# Reshaping a helical minibinder against a DUF2470 domain

Our starting design was an 87-residue minibinder whose three helices lay across the strands and loops of a DUF2470 domain-containing protein from Eubacteriales.

Target: MHDHHHTHEHGPDCGCGSGAHEHGPDCGCGEHAHEHGPDCDCGCHGHGNSVIDDALILSRSGTVRFEKPLRADSALDALVRKIQEICEAVAVDRVILGHVKALIQCEAGQAALSITRVDAPDVTVVGAWRDDAAVSECRLSLNILSVANTGARESVEALVAGLFE

Starting binder: SKEEKLKELIEELKLRIKRLKLLIEYIKAMIKGEFLEYVIKALGVDEPFKKWLFKRQYKDIIKQINNLIEEIIKIIEIIKEIIKVLQ

The binder's first helix met the target's L97, G98 and V147, and its second covered I52 and L145. The third ran from the target's strands around A112 to the loop residues R117 and D93.

Every structure and every effect on binding here came from computation, with no experiment behind it. Each variant was compared with the template, the best design up to that point.

## W to V at position 52, R to Q at position 56

This variant was predicted to be beneficial, and it became the template. In the third helix, W52 had spread over the target's A112, L113, S114 and V126, while the smaller valine touched T124 and V126. R56 had paired with the target's D122 but sat near its positive K101. Glutamine instead hydrogen-bonded to the target backbone at A112 and D122. The pose shifted, so reduced bulk and repulsion may together have allowed a better fit.

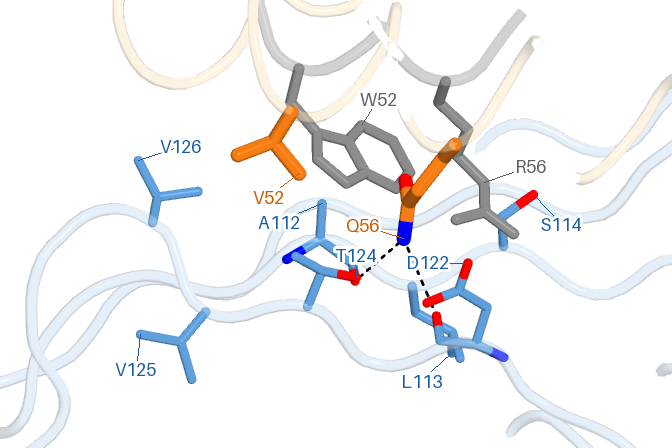
Swaps at 52 and 56 near the target's A112, D122 and V126, with old side chains gray, new ones orange and target residues blue. Only one of the repeated predictions is pictured each time, with dashes for its possible hydrogen bonds; the discussion ignores those that don't recur across predictions.

## V to L at position 45, E to Y at position 70

The prediction here was deleterious. Loop position 45 only grazed the target's L103 with either side chain. Tyrosine gave up E70's salt bridge to the target's R117 and found no lasting partner, a possible cost.

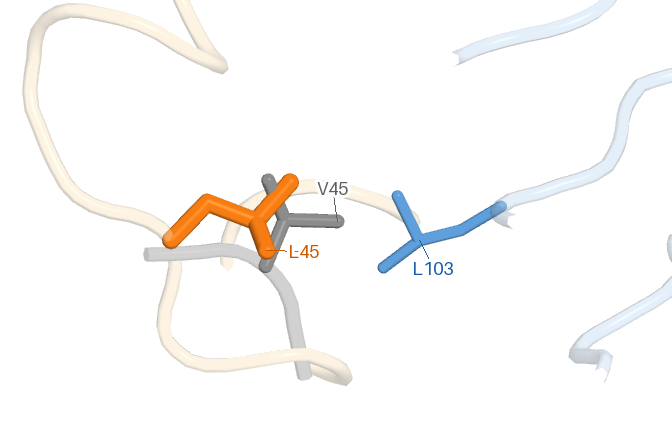
V to L at position 45, beside the target's L103.

## D to L at position 60, K to R at position 74

Together these swaps were predicted to be deleterious. Arginine preserved K74's salt bridge to the target's D93. Leucine rested against the target's H99 and T116 but could not replace D60's salt bridge to K101 or hydrogen bond to S114, the likelier source of trouble.

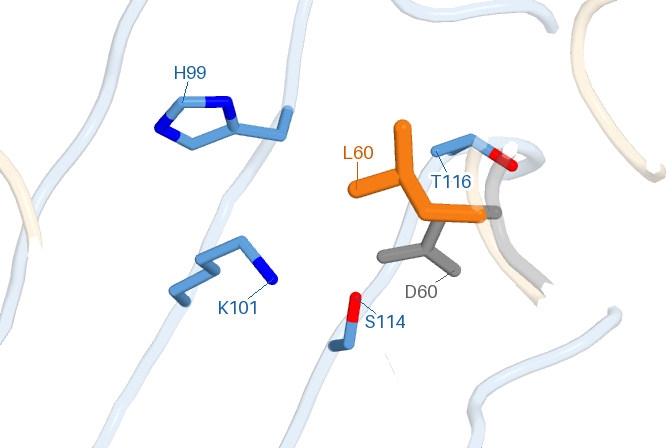
D to L at position 60, among the target's H99, K101, S114 and T116.

## L to Y at position 22, K to V at position 63

A strongly deleterious effect was predicted. Tyrosine kept the first helix's contact with the target's V147 and added a hydrogen bond to D54. Valine leaned on the target's T116 and R117, where K63 had made only glancing contacts. These changes did not explain so large a loss.

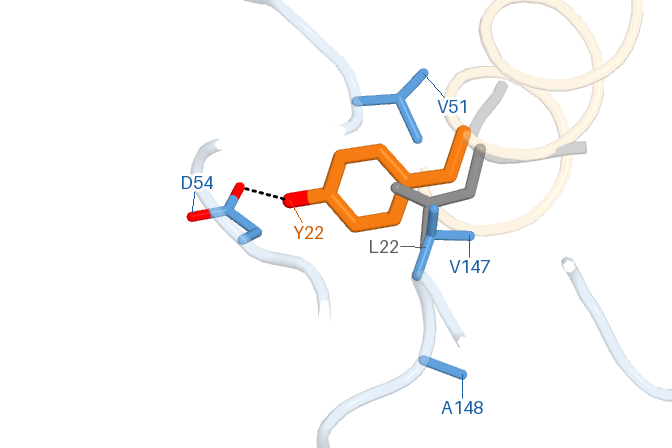
L to Y at position 22, near the target's D54 and V147.

## L to Y at position 22, N to V at position 67

This pairing was predicted to be neutral. Tyrosine now lay against the target's V51 and V147, and valine retained N67's contact with V95 while losing its hydrogen bond to R117. That cast suspicion on valine 63 in the previous variant, although the tyrosine sat differently there.

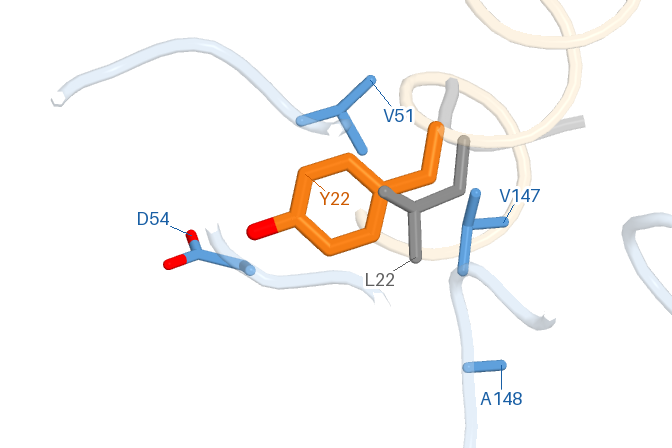
L to Y at position 22, near the target's V51 and V147.

## Y to I at position 38, E to H at position 70

The predicted effect was neutral. In the second helix, isoleucine exchanged Y38's hydrogen bond to the target's N143 for a hydrophobic contact with I52, keeping I57. Histidine lost the salt bridge to the target's R117, so that bridge appeared dispensable, at least in this combination.

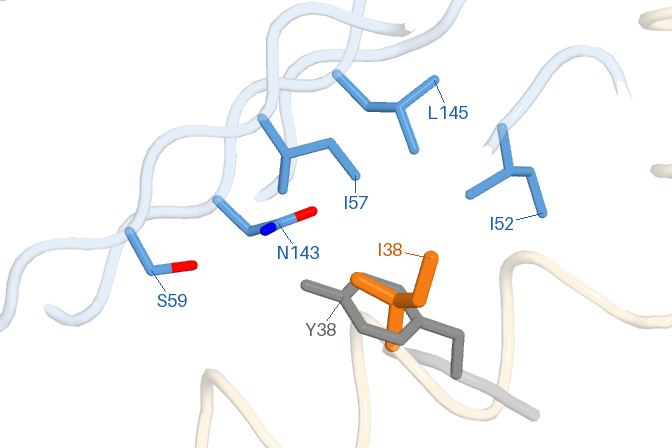
Y to I at position 38, near the target's I52, I57 and N143.

## L to W at position 22, Y to H at position 26

These swaps were predicted to be deleterious. Tryptophan met the target's L97 instead of V147. Histidine kept Y26's hydrogen bond to the target's G98 backbone but no longer reached H99, L145 or V147, probably leaving that largely hydrophobic patch less well covered.

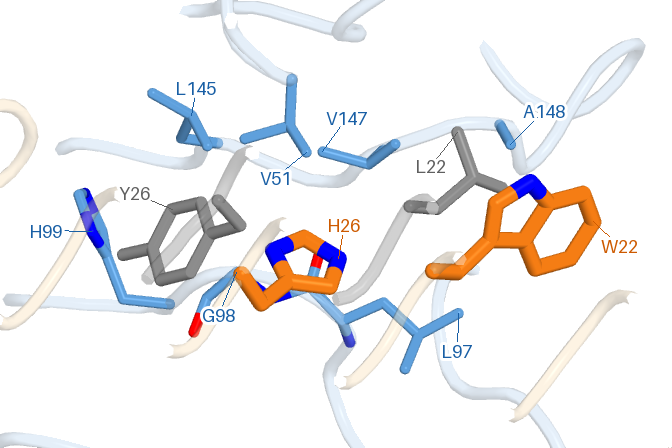
Swaps at 22 and 26, around the target's L97, G98, L145 and V147.

## Y to K at position 26, D to E at position 60

The computed outcome was strongly deleterious. Glutamate maintained D60's bonds to the target's K101 and S114. Lysine bonded to the target backbone at I96 and G98 but abandoned H99, L145 and V147, while the binder's Q64 lost its own bonds to that backbone. Lysine may have displaced a useful neighbor as well as removing the ring.

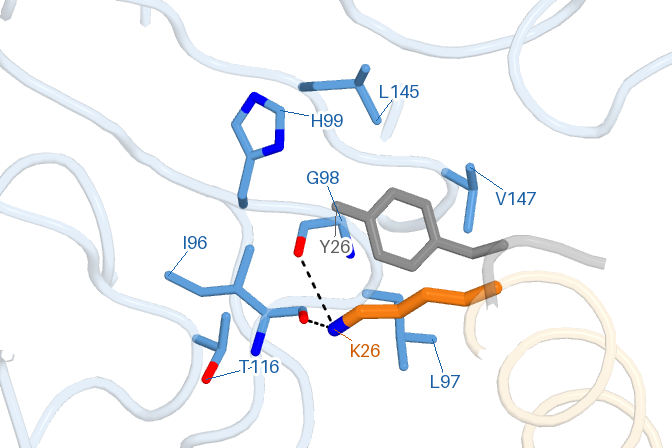
Y to K at position 26, beside the target's I96, G98 and L145.

## Q to F at position 56, D to S at position 60

For this variant the prediction was strongly deleterious. Phenylalanine covered the target's A112, L113, S114 and T124, but its ring could not make Q56's backbone hydrogen bonds. Serine reduced D60's salt bridge with the target's K101 to a hydrogen bond. The pose shifted, perhaps because both polar anchors had weakened.

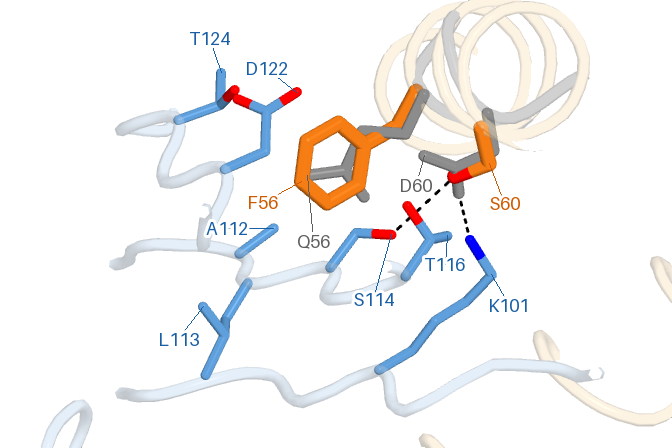
Swaps at 56 and 60 near the target's K101, A112 and S114, with the old binder laid onto the new pose.

## L to T at position 43, Q to S at position 64

Shortening both side chains was predicted to be neutral. Threonine kept the target's L103 but lost S141 and L142, and serine gave up Q64's bonds to the I96 and G98 backbone. New contacts elsewhere, including the binder's V39 with the target's L103, may have compensated.

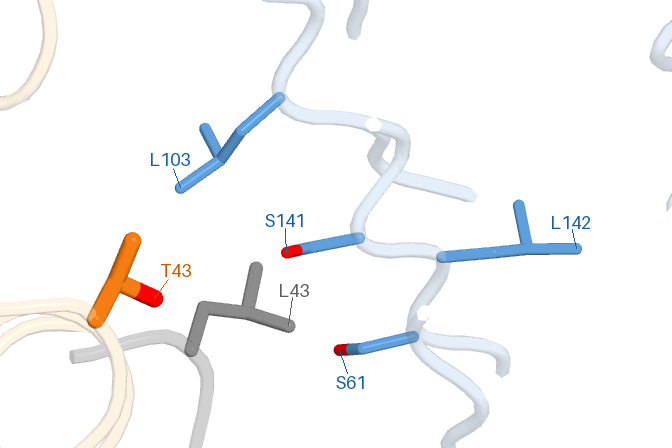
L to T at position 43, near the target's L103, S141 and L142.

## P to E at position 48, V to E at position 52

Adding these two acids was predicted to be deleterious. Both touched the target's V126, which P48 had only brushed, and position 52 lost T124. A carboxylate may have been a poor replacement for V52 against that uncharged surface.

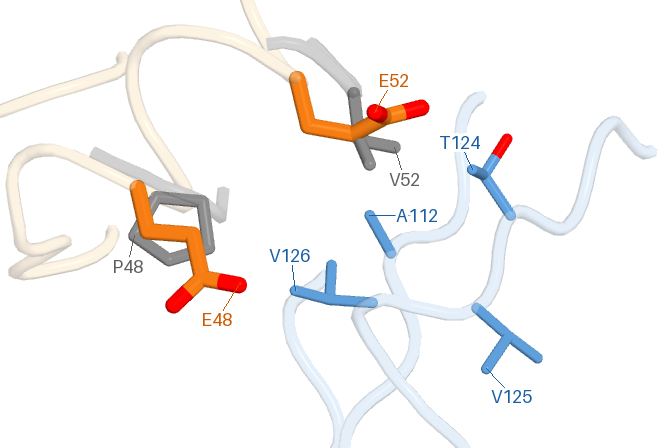
Swaps at 48 and 52, beside the target's T124 and V126.

## R to Y at position 19, Q to R at position 56

This combination came out deleterious in the prediction. Tyrosine traded R19's salt bridge with the target's D93 for contacts with L97 and A148. Arginine regained its bridge to the target's D122 at the expense of Q56's backbone bonds. Either exchange could have been responsible.

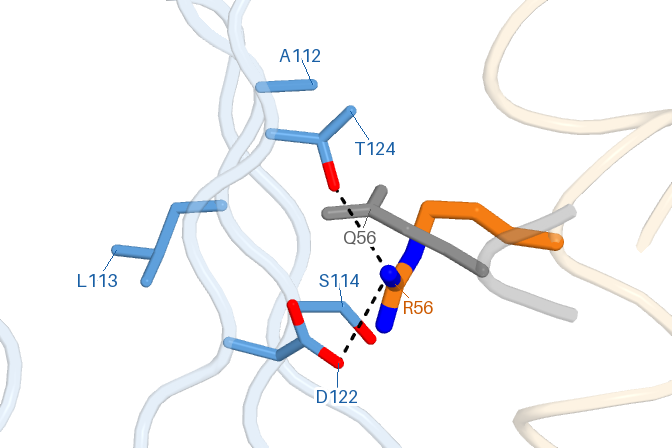
Q to R at position 56, near the target's A112 and D122.

## E to L at position 34, L to I at position 43

The variant was predicted to be deleterious. Leucine 34 gained only a faint contact with the target's I52, and isoleucine 43 lost L142. The binder's Y26 and Y38 also lost hydrogen bonds, but with threonine tolerated at 43, the cause remained unclear.

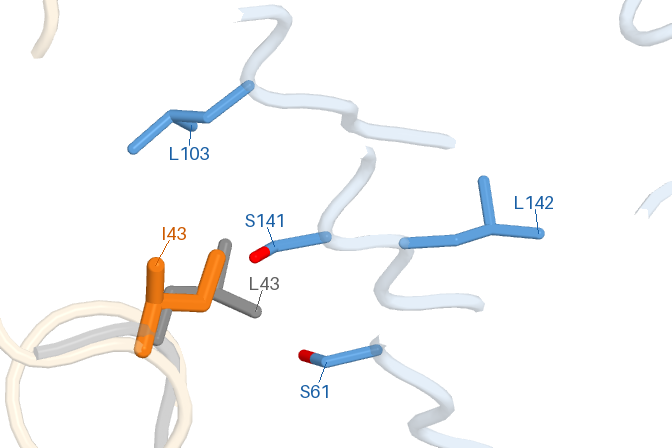
L to I at position 43, near the target's L103, S141 and L142.

## Q to V at position 64, N to A at position 67

A deleterious result was predicted. The new side chains still touched the target's T116 and V95, respectively, but lost the hydrogen bonds to I96, G98 and R117. Each position had lost its bonds before in a neutral variant, so losing both sets may have been what mattered.

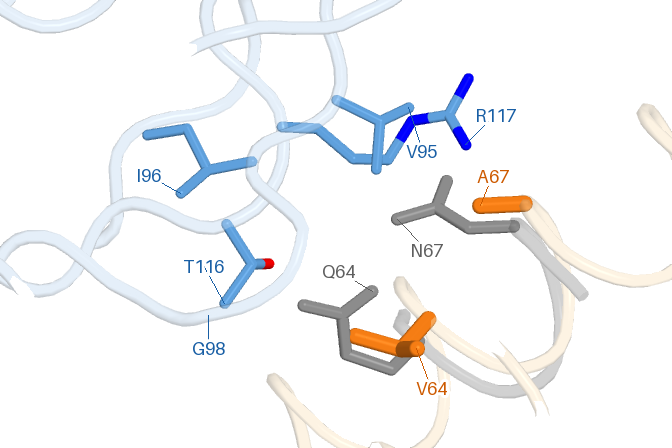
Swaps at 64 and 67, along the target's V95, I96, G98, T116 and R117.

## Q to M at position 56, Q to T at position 64

Replacing both glutamines was predicted to be deleterious. Methionine lay along the target's A112, L113 and S114, and threonine scarcely reached T116. Neither bonded to the target backbone, again suggesting that hydrophobic contact was not enough at 56.

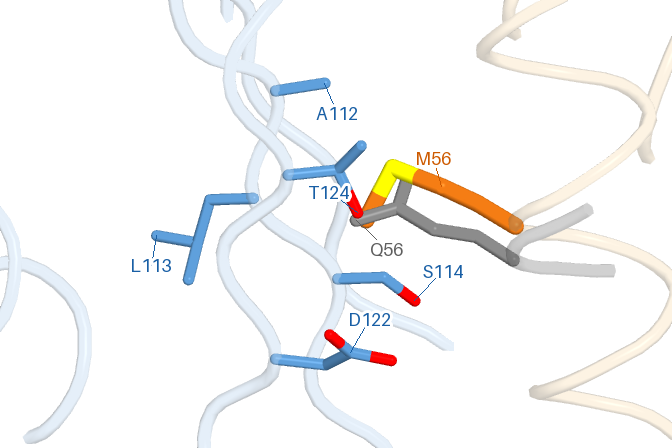
Q to M at position 56, against the target's A112, L113 and S114.

## P to E at position 48, F to D at position 49

These swaps were predicted to be beneficial, and the variant became the template. E48 had no stable partner. F49 had contacted the target's L103, Q105, Q110, A112 and V126, whereas aspartate touched V126 and hydrogen-bonded to Q110. Meanwhile, the binder's A42 reached the target's N143, and L43 reached K101 and A102. Removing the ring may have let the second helix settle.

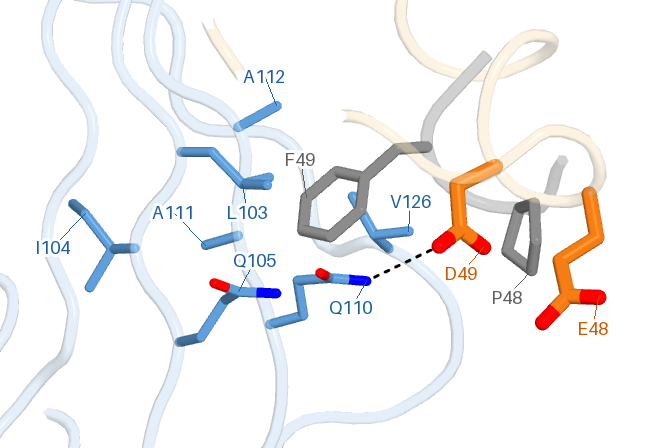
Swaps at 48 and 49, near the target's L103, Q110 and V126.

## L to A at position 22, K to E at position 51

The prediction for this pair was neutral. Alanine still touched the target's V147 and added V51, so bulk seemed unnecessary at 22. The binder's position 51 stayed clear of the target with either charge.

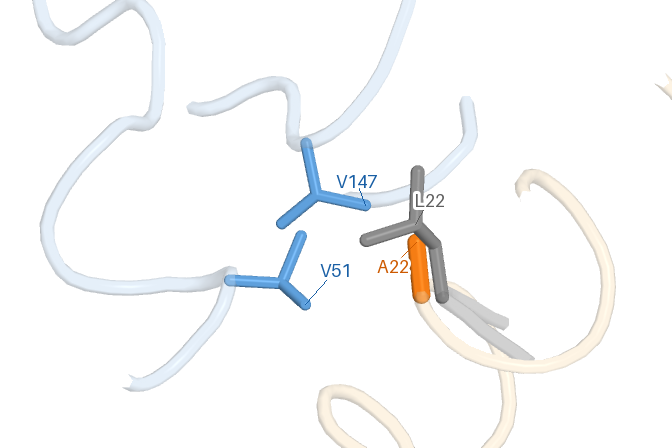
L to A at position 22, beside the target's V51 and V147.

## L to V at position 36, D to F at position 49

This variant was predicted to be deleterious. Position 36 had no lasting target contact either way. Phenylalanine regained the target's L103 and A112 but lost the bond to Q110, and the recent gains at the binder's A42 and L43 disappeared. That supported a role for D49, though the swap was never tested alone.

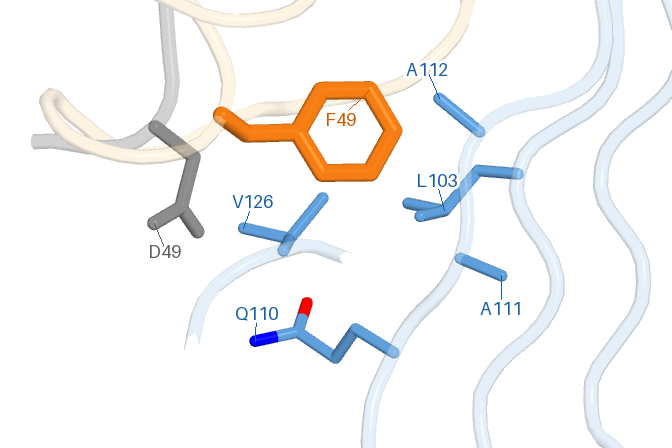
D to F at position 49, near the target's L103, Q110 and A112.

## The resulting design

The best design carried P to E at position 48, F to D at position 49, W to V at position 52 and R to Q at position 56. Its modelled interface was confident, and it was predicted to bind far better than the start.

Final binder: SKEEKLKELIEELKLRIKRLKLLIEYIKAMIKGEFLEYVIKALGVDEEDKKVLFKQQYKDIIKQINNLIEEIIKIIEIIKEIIKVLQ

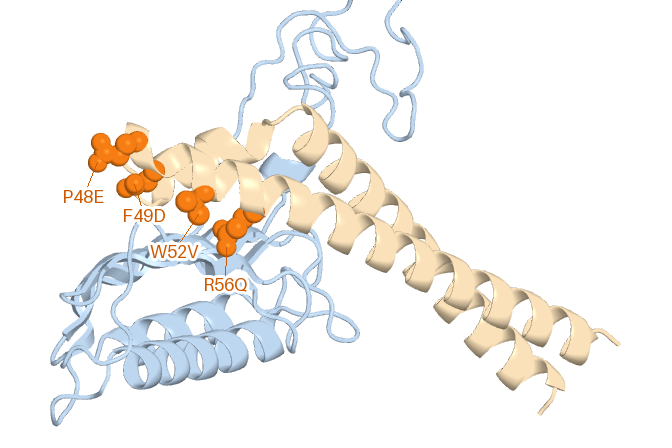
The final complex, with the target pale blue, the binder pale orange and changed side chains as orange spheres.

## What the target wanted

Since swaps came in pairs, each preference was an inference. Along the target's strands, the predictions favored modest side chains on the binder: aspartate at 49 for Q110, valine at 52 for V126, glutamine at 56 for the A112 and D122 backbone, and aspartate at 60 for K101 and S114. They also favored keeping Y26 between the target's G98, H99 and L145, and at least one of the polar residues Q64 and N67. The binder's F35, L43 and basic residues facing the target's D93 completed the main contacts, while 22 and 38 seemed more forgiving.

The predictions argued against large rings at 49, 52 and 56, an acid at 52, valine at 63, and trading the polar bonds at 56 or 60 for hydrophobic contact.